# Nanobody substitutions against an aldehyde-activating protein

The target was an aldehyde-activating protein from Alphaproteobacteria. Its site consisted mainly of β-strands and adjoining loops, where hydrophobic side chains lay among charged ones, many of them acidic.

Target sequence: MTVAKMRRGQCLCGRVSVAIPASKVEVGVCHCDTCRQWCSGPWMAIQSPEATIEGETLEVFRSSAFAERGFCARCGSAIFHRLQDGPELAVSAGLFKPDDFSLSFQICNDRKPAFYSISEETPVMTSRQLALRWVPKLLGRRLLKIAGLRD

Starting nanobody (VHH, 124 residues): QVQLQESGGGLVQAGGSLRLSCAASGRTSRLKTMGWFRQAPGKEREFVAAVSWSGGSTYYADSVKGRFTISRDNAKNTVFLQMNSLKPEDTAVYYCAGLKAVRAYPEAEFFDYWGKGTQVTVSS

Here is the predicted structure of the unmutated complex.
């Protein structure tokens, strides 16, 4: 049985659309330097490998050796972040108009600047903790791809 | 509206190589992923490989990993499937497919555009 209900959001100009399962209501917050450069603030996003993102103005920027960021080339809206060669896909929470989203997790709290705070109590993870969990996995994917064992 | 045209199929001996091409025309600015599927007689269509149009992510079925390589030519809206170390079980009609959305893993039911297919036959 598939999930019957989808939630839809769009970029500021409406040309890029995103669909996620309606059950996806947990918002994560990333305080890392790259997200703050991208959004002029922490990036608030919903992790959804099931997301479908489309639109002719959707452009993709390879933001690191392992990651891509999608944006609308017409209006500039930040749309998604994905890890290459894997299922990890997150979409900007601000593309939706919900009354049932909640903050559930924060990452890179060691990189958060002092001029703001998040009042919600959530589990947190530092950038070092995140790297210890993910860098070996991401390097492994890259080495398999370079060696011709493509995933 | 996008049109997909495959070429490069044919007969080849086991252990040999073949390179399939798929040219996309029409409103190709909407394409975000292209891929290859195949269907042997009496069997269901199966995923072979896909590449994101933005140029980062490639995906392969386990049965072809290490033997097949998907690639694209940015300037020509063309995707290639290099098939090496071919086996008789690779015999099938190979279909090019196009997807106008970004998704984590491409699955057949999400692909919007399909070519007519090209026959690949791998002999003993």
């Amino acid at each position: 049985m598939t999930v019957a209900k989808m939630r839809r959001g769009q970029c500021l100009c409406g040309r890029v659309s995103v669909a996620i399962p309606a059950s996806k209501v947990e918002v994560g917050v990333c305080h890392c330097d790259t997200c703050r450069q991208w959004c002029s603030g922490p990036w608030m996003a919903i992790q959804s490998p099931e997301a479908t993102i489309e639109g002719e103005t959707l452009e993709v920027f390879r933001s690191s050796a392992f990651a891509e960021r999608g944006f609308c080339a017409r209006c500039g809206s930040a749309i998604f972040h994905r890890l290459q060669d894997g299922p990890e896909l997150a979409v900007s929470a601000g593309l939706f108009k919900p009354d049932d989203f909640s903050l559930s997790f924060q990452i890179c709290n060691d990189r958060k600047p002092a001029f703001y705070s998040i009042s919600e109590e959530t589990p947190v993870m530092t950038s070092r903790q995140l790297a210890l969990r993910w860098v070996p996995k991401l390097l492994g994917r890259r080495l398999l791809k370079i060696a011709g064992l493509r995933d | 509206q996008v049109q997909l045209q495959e070429s490069g199929g044919g007969l080849v001996q086991a252990g040999g190589s073949l390179r399939l091409s798929c040219a996309a025309s029409g409103r190709t600015s909407r394409l975000k992923t292209m891929g290859w599927f195949r269907q042997a007689p009496g069997k269901e269509r199966e995923f072979v490989a896909a590449v994101s149009w933005s140029g980062g992510s490639t995906y392969y079925a386990d049965s072809v990993k290490g033997r097949f390589t998907i690639s694209r030519d940015n300037a020509k809206n063309t995707v290639f499937l290099q098939m090496n170390s071919l086996k008789p079980e690779d015999t099938a009609v190979y279909y090019c497919a196009g997807l106008k959305a970004v998704r984590a893993y491409p699955e057949a039911e999400f692909f919007d555009y399909w070519g007519k297919g090209t026959q690949v036959t791998v002999s003993s």

Numbering is sequential along each chain and follows no antibody scheme. Every structure and effect on binding reported here came from computation rather than experiment.

In the starting model, Arg27 and Arg30 of the nanobody's CDR1 formed salt bridges with target Glu56, while Lys32 hydrogen-bonded to the backbone of target Leu58. CDR2 reached target Val60, Arg82 and Asp85. In CDR3, Val102 paired its backbone with that of target Ile53. Each variant carried substitutions in the nanobody and was compared with the template, the best design up to that point.

## Gly56→Lys and Tyr59→Pro

Gly56→Lys with Tyr59→Pro, both in CDR2, gave a predicted loss. In the template, the Gly56 backbone had hydrogen-bonded to target Lys145, and Tyr59 to target Arg82. The variant could not be placed reliably, so its contacts were unknown. A lysine near Lys145 may have been repelled, and proline lacks both the tyrosine hydroxyl and a backbone NH.

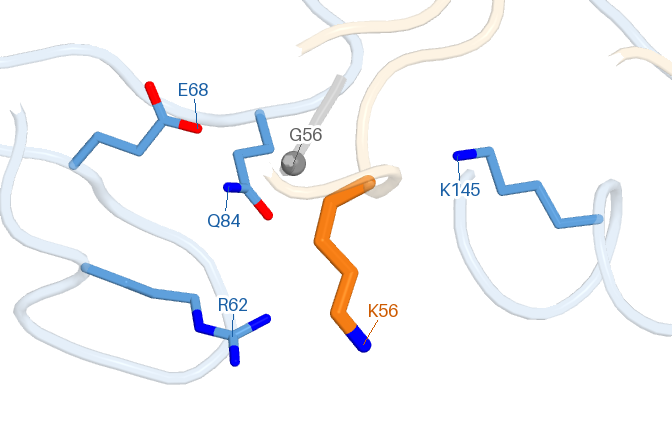
Gly56→Lys near target Arg62, Glu68, Gln84 and Lys145, with the old side chain in gray, the new one in orange and target residues in blue. These views use one predicted model apiece and draw its polar contacts as dashes; the text goes by what most predictions agree on, which may be fewer bonds.

## Ser29→Thr and Ser54→Glu

Predicted binding was essentially unchanged by Ser29→Thr in CDR1 and Ser54→Glu in CDR2. Ser29 had only grazed target Glu56, and threonine found no lasting partner. The new glutamate lay against target Val60, as serine had, and added a hydrogen bond to its backbone. The cost of partly burying a charge may have offset that bond. The starting design remained the template.

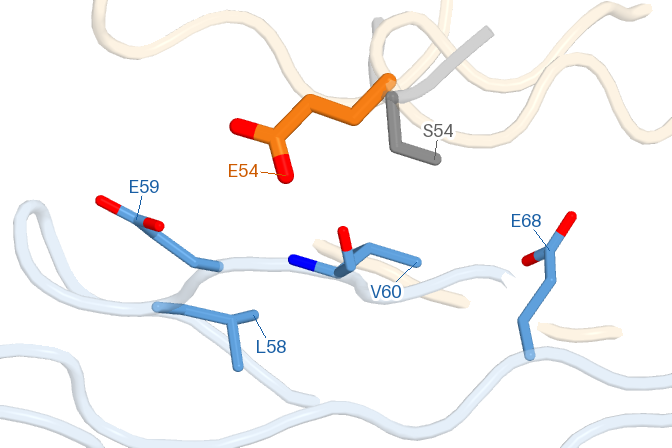
Ser54→Glu beside target Leu58, Glu59, Val60 and Glu68.

## Arg103→Phe and Tyr105→Trp

With Arg103→Phe and Tyr105→Trp in CDR3, the nanobody was far less likely to bind, by the model. Arg103 had rested against target Thr52 and hydrogen-bonded to it, while Tyr105 had leaned on target Pro87. No dependable binding geometry emerged for the variant. Phenylalanine removed a positive charge from an acidic neighbourhood and tryptophan added bulk, either of which could have contributed.

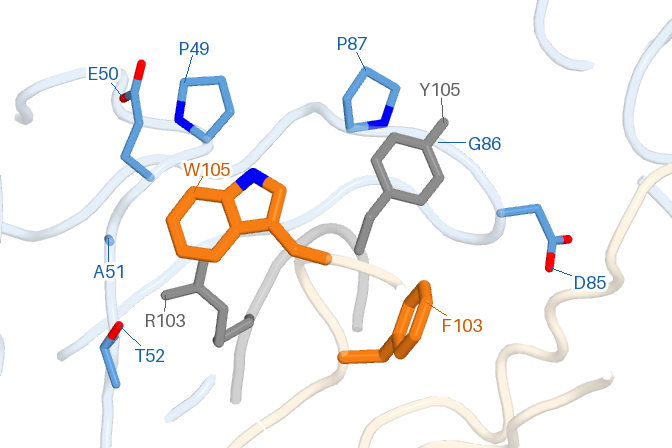
Arg103→Phe and Tyr105→Trp, laid onto the template's pose, near target Pro49, Glu50, Thr52 and Pro87.

## Tyr59→His and Arg103→Leu

A large predicted loss followed Tyr59→His and Arg103→Leu. The original side chains had hydrogen-bonded to target Arg82 and Thr52, respectively, and the model could not settle on a position for the variant. Histidine is shorter than tyrosine, and the leucine side chain cannot hydrogen-bond at all. Losing arginine was common to this variant and the previous one, which cast suspicion on position 103 without isolating it.

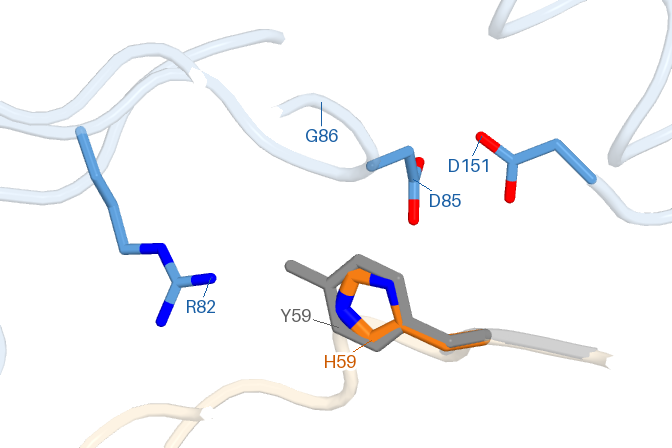
Tyr59→His, laid onto the template's pose, near target Arg82, Asp85, Gly86 and Asp151.

## Lys100→Arg and Ala104→Thr

The CDR3 pair Lys100→Arg and Ala104→Thr was predicted to diminish binding. Position 100 stayed at the fringe, brushing target Glu54 with either side chain. Ala104 had sat against target Pro49 and Pro87, whereas threonine touched Pro49, Glu88 and Leu89 and hydrogen-bonded to the backbone of Pro49 and Ala51.

Elsewhere, nanobody Ser52 and Ser57 gained bonds to target Glu68, but Ser57 and Thr58 lost theirs to target Asp85, and Val102 no longer nestled against target Ile53. The local gains may have come at the price of a shifted fit.

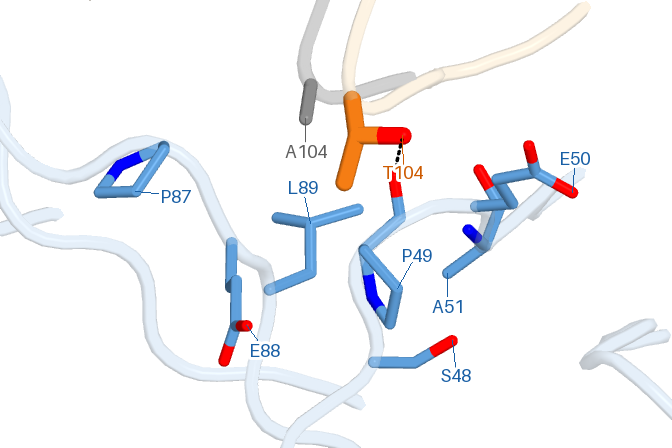
Ala104→Thr among target Pro49, Ala51, Pro87, Glu88 and Leu89.

## Ser57→Asn and Tyr59→Ser

Ser57→Asn and Tyr59→Ser produced a predicted gain. Asparagine kept serine's hydrogen bond to the backbone of target Asp85 and also lay against target Gln84, plausibly because its amide reached farther. Ser59 gave up tyrosine's bond to target Arg82 and made no persistent contact. Nanobody Thr58 added a side-chain bond to Asp85, Ser29 bonded to target Glu56, and Ala104 reached target Leu89.

The Tyr59 bond was thus dispensable in this setting, so its removal alone was an unconvincing explanation for the earlier proline and histidine results. This variant became the template.

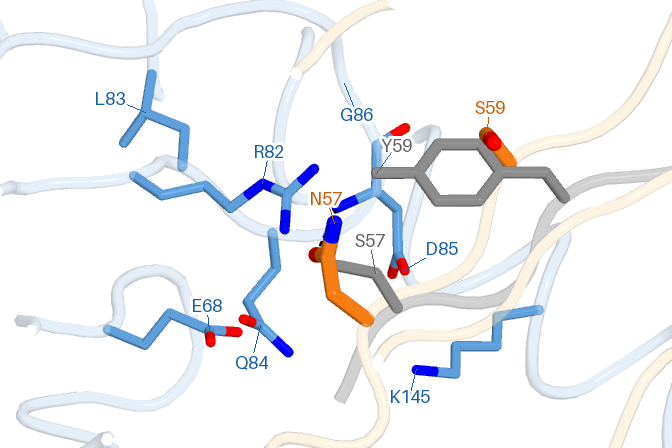
Ser57→Asn and Tyr59→Ser near target Glu68, Arg82, Gln84 and Asp85.

## Val102→Ile and Pro106→Tyr

The variant carrying Val102→Ile and Pro106→Tyr in CDR3 was predicted to bind more tightly. Isoleucine preserved valine's backbone pairing with target Ile53 and its contacts with Ile53 and Phe80, and extended to target Val60. Its extra carbon probably filled this hydrophobic patch better while keeping the β-branched shape that suits a strand. Pro106 had lacked a regular partner and tyrosine merely skimmed target Arg82, though an effect on loop shape remained possible.

Nanobody Ser52 also gained a bond to target Glu68, and the Gly56 backbone switched from target Lys145 to Arg62. Both substitutions were carried forward.

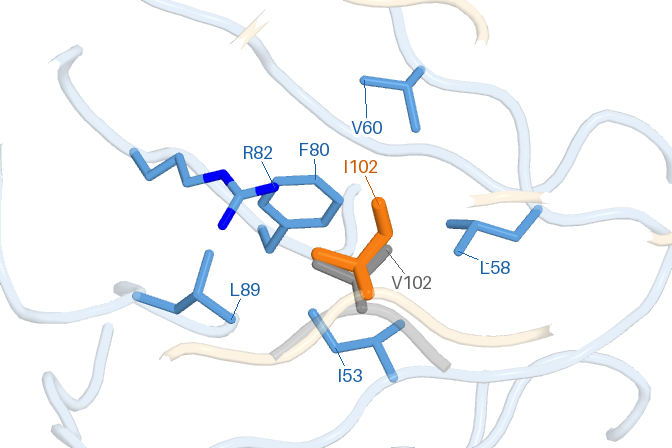
Val102→Ile among target Ile53, Leu58, Val60, Phe80 and Leu89.

## Ser54→Gly and Tyr105→Arg

Combining Ser54→Gly with Tyr105→Arg was predicted to boost binding. In the template, Tyr105 had come to rest against target Glu50, and arginine turned that contact into a salt bridge. Glycine gave up serine's close fit to target Val60 and only brushed Val60 and Phe61. Nanobody Gly56 lost its bond to target Arg62, and Ala104 its contacts with target Glu50 and Ala51.

Charge pairing was the most visible explanation, although glycine may also have let CDR2 relax. The variant replaced the template.

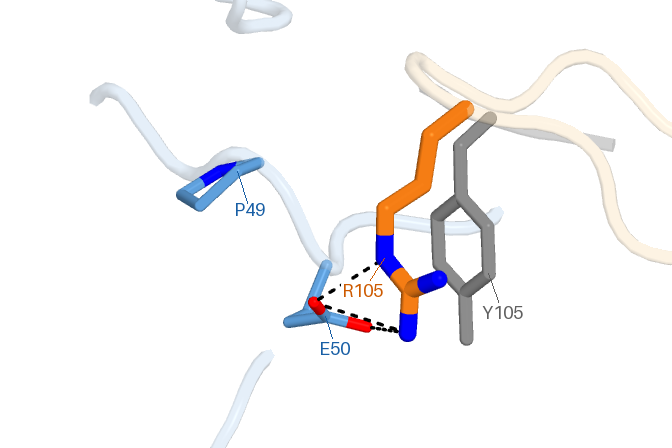
Tyr105→Arg beside target Pro49 and Glu50.

## Thr58→Leu and Ile102→Phe

Thr58→Leu together with Ile102→Phe brought a large predicted loss. Thr58, by then bonded to target Gln84 through both backbone and side chain, became a leucine with only glancing contacts to target Asp85 and Asp151. Phe102 kept the backbone pairing with target Ile53 and still touched Val60 and Phe80, but exchanged target Leu89 for Leu58.

Nanobody Lys32 no longer lay against target Leu58, and the bonds from Ser52 to target Glu68 and from Gly55 to target Arg62 disappeared. The ring may have been too bulky for the patch, and leucine seemed poorly suited to a polar position.

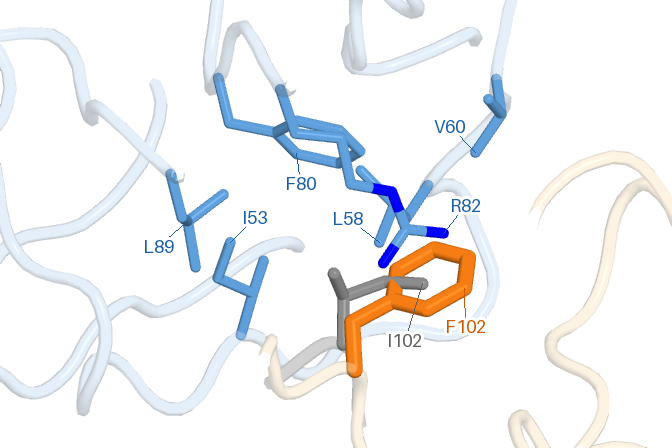
Ile102→Phe among target Ile53, Leu58, Val60, Phe80 and Leu89.

## Gly55→Leu and Gly56→Ser

After Gly55→Leu and Gly56→Ser in CDR2, the nanobody was predicted to bind much more weakly. Its Gly55 backbone had hydrogen-bonded to target Arg62, whereas leucine pressed against Arg62 and Glu68 without that bond. Gly56 had scarcely met those residues, and serine made a backbone bond to target Gln84.

Nanobody Arg103 gained a salt bridge with target Glu50, but Ser52 lost its bond to Glu68 and Lys32 its snug contact with target Leu58. Glycine permits backbone angles that other residues resist, so adding side chains may have distorted this turn.

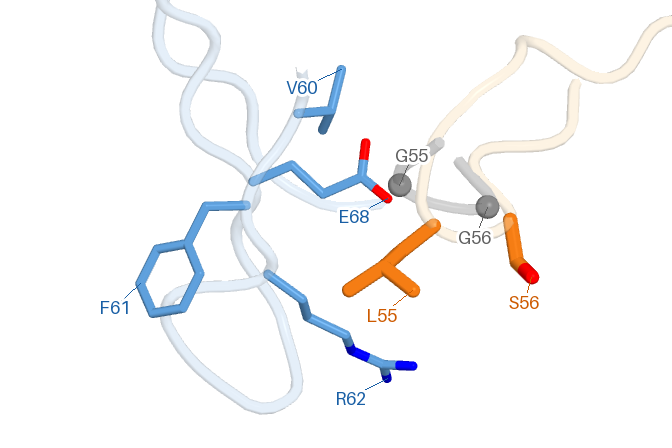
Gly55→Leu and Gly56→Ser near target Val60, Phe61, Arg62 and Glu68.

## Gly55→Ser and Gly56→Arg

Gly55→Ser and Gly56→Arg left the nanobody less likely to bind, by the model. Ser55 bonded to target Glu68 in place of glycine's backbone bond to Arg62. Arg56 also bonded to Glu68, through its backbone, but set its positive side chain against target Arg62, where glycine had made little contact. Nanobody Ser52 again lost Glu68, and the Thr58 backbone lost target Gln84.

The decline was smaller than with leucine and serine, perhaps because a small polar residue at 55 was less disruptive. Charge repulsion and an altered turn could both have played a part.

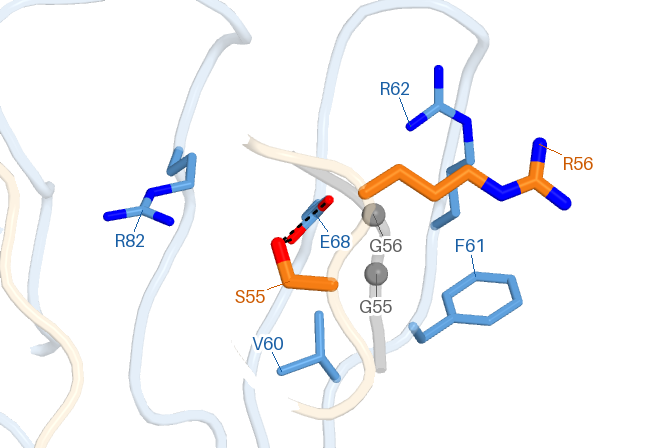
Gly55→Ser and Gly56→Arg near target Val60, Arg62, Glu68 and Arg82.

## Lys32→His and Gly55→Met

Lys32→His with Gly55→Met was predicted to diminish binding sharply. Lys32 had stretched along target Glu56 and Leu58, hydrogen-bonding to the backbone of target Gly55, Glu56 and Leu58. Histidine retained only the bond to target Gly55 and the contact with Leu58, probably lacking the reach and charged tip to engage that run of carbonyls.

In CDR2, methionine lost the backbone bond to target Arg62 and only grazed it and Val60. The side-chain bonds from nanobody Ser52 to target Glu68 and from Thr58 to target Gln84 also went.

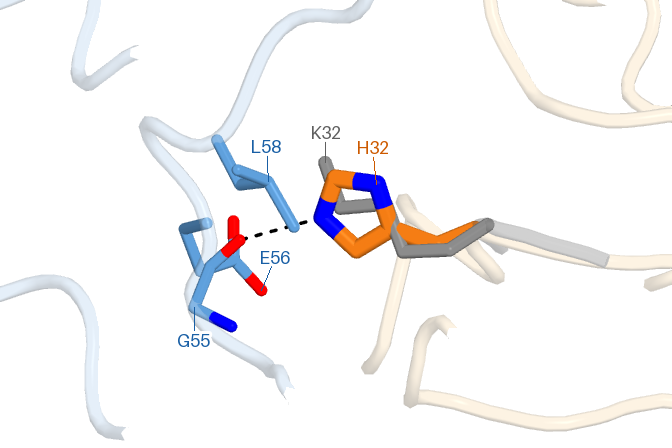
Lys32→His beside target Gly55, Glu56 and Leu58.

## Lys32→Phe and Ser52→Lys

The pairing of Lys32→Phe and Ser52→Lys resulted in a large predicted loss. No trustworthy arrangement of the complex was found, so any explanation rested on the old contacts. Phenylalanine could not donate lysine's hydrogen bonds to the target backbone. Ser52 had bonded to target Glu68, and although lysine offered a complementary charge, it may have been too long for the space.

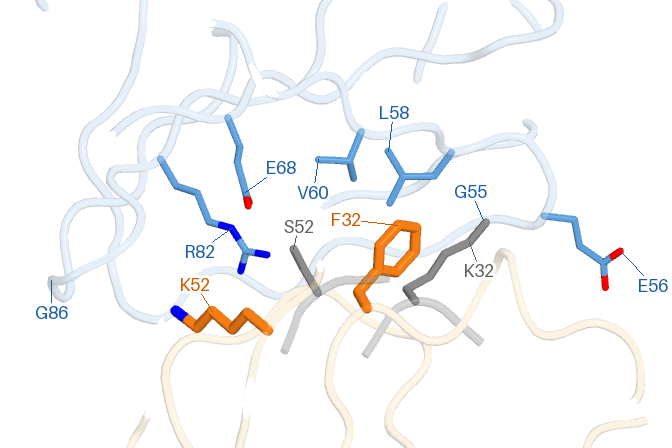
Lys32→Phe and Ser52→Lys near target Gly55, Glu56, Leu58 and Glu68.

## Thr58→Val and Arg103→Tyr

Thr58→Val and Arg103→Tyr made binding far less likely, by the model. Valine, similar in shape to threonine but without the hydroxyl, held target Gln84 through the backbone alone. Tyr103 kept arginine's contact with target Thr52 and its backbone bond to target Arg82, and added a hydrogen bond to target Glu54.

These modest changes did not account for the size of the decline. The missing hydroxyl or the lost positive charge may have mattered more than the contacts suggested.

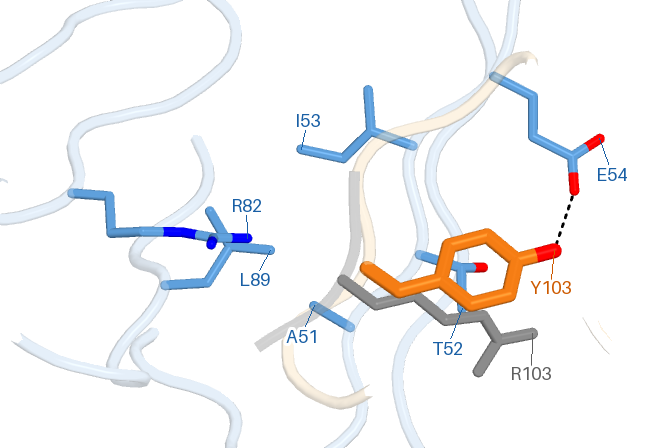
Arg103→Tyr near target Thr52, Ile53, Glu54 and Arg82.

## Gly54→Ala and Arg103→Lys

The variant with Gly54→Ala and Arg103→Lys was predicted to bind far more weakly. Alanine settled against target Val60, which glycine had only brushed. Lysine kept the positive charge, the contact with target Thr52 and the backbone bond to target Arg82, and added a bond to Thr52. However, nanobody Ile102 slipped away from Val60, and Lys32 lost its close fit to target Leu58.

The contacts left so large an effect mostly unexplained. Serine and glutamate had been accommodated at 54 in earlier designs, so simple crowding was doubtful. Charge alone may have been insufficient at 103.

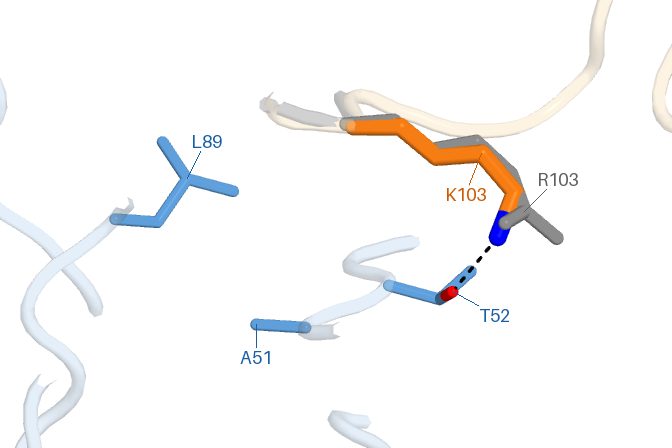
Arg103→Lys beside target Ala51, Thr52 and Leu89.

## Ile102→Leu and Arg103→Ser

Ile102→Leu and Arg103→Ser led to a steep predicted loss. Ile102 had paired with the backbone of target Ile53 and fitted against Val60, Phe80 and Leu89, while Arg103 had engaged target Thr52 and Arg82. The variant's placement was too uncertain to show what survived. Leucine has isoleucine's size without its β-branch, and serine has neither arginine's length nor its charge, so either could have unsettled CDR3.

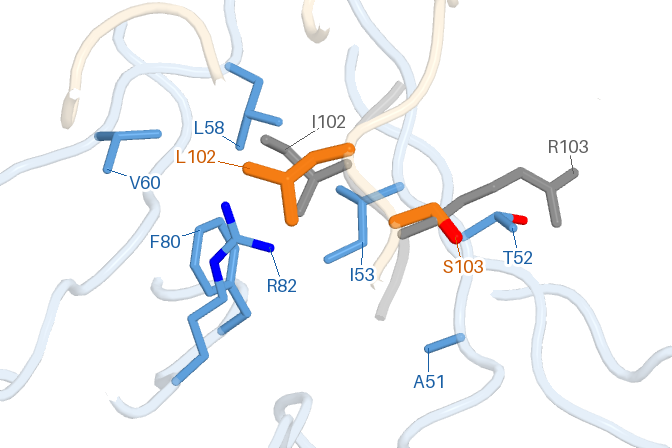
Ile102→Leu and Arg103→Ser near target Thr52, Ile53, Val60, Phe80 and Arg82.

## The final design

The best design combined Ser54→Gly, Ser57→Asn, Tyr59→Ser, Val102→Ile, Tyr105→Arg and Pro106→Tyr. It was predicted to bind far more tightly than the starting nanobody, with a confidently modelled interface.

Final sequence: QVQLQESGGGLVQAGGSLRLSCAASGRTSRLKTMGWFRQAPGKEREFVAAVSWGGGNTSYADSVKGRFTISRDNAKNTVFLQMNSLKPEDTAVYYCAGLKAIRARYEAEFFDYWGKGTQVTVSS

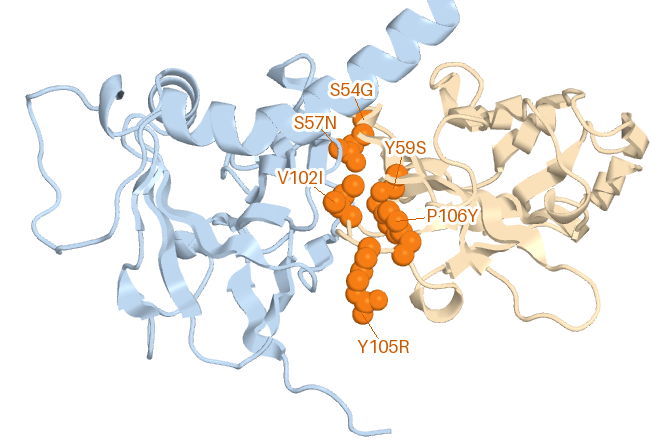
The final complex, with the target in pale blue, the nanobody in pale orange and the side chains that differ from the start as orange spheres.

## What the predictions favored

Because substitutions always came in pairs, preferences at single positions remained inferences.

In CDR3, the predictions favored a β-branched hydrophobic residue at 102, preferably isoleucine, pairing with the backbone of target Ile53 and covering target Val60, Phe80 and Leu89. They also favored arginine at 103 against target Thr52, a small alanine at 104 by target Pro49 and Glu88, and arginine at 105 opposite target Glu50.

In CDR1, Arg30 supplied a positive partner for target Glu56, and the long, charged Lys32 held the neighbouring target backbone. CDR2 did best with glycines at 54 to 56 beside target Val60 and Arg62, and with compact polar residues around them: Ser52 for target Glu68, Asn57 for Glu68 and Gln84, and Thr58 for Gln84.

The changes to avoid, by these predictions, were replacing nanobody Arg103, even with lysine, putting rings at 32, using phenylalanine or leucine at 102, and making 58 hydrophobic. Side chains at 55 and 56 were also disfavored, including positive ones facing target Arg62 or Lys145. Added hydrogen bonds did not ensure a predicted gain, particularly when established contacts elsewhere were lost.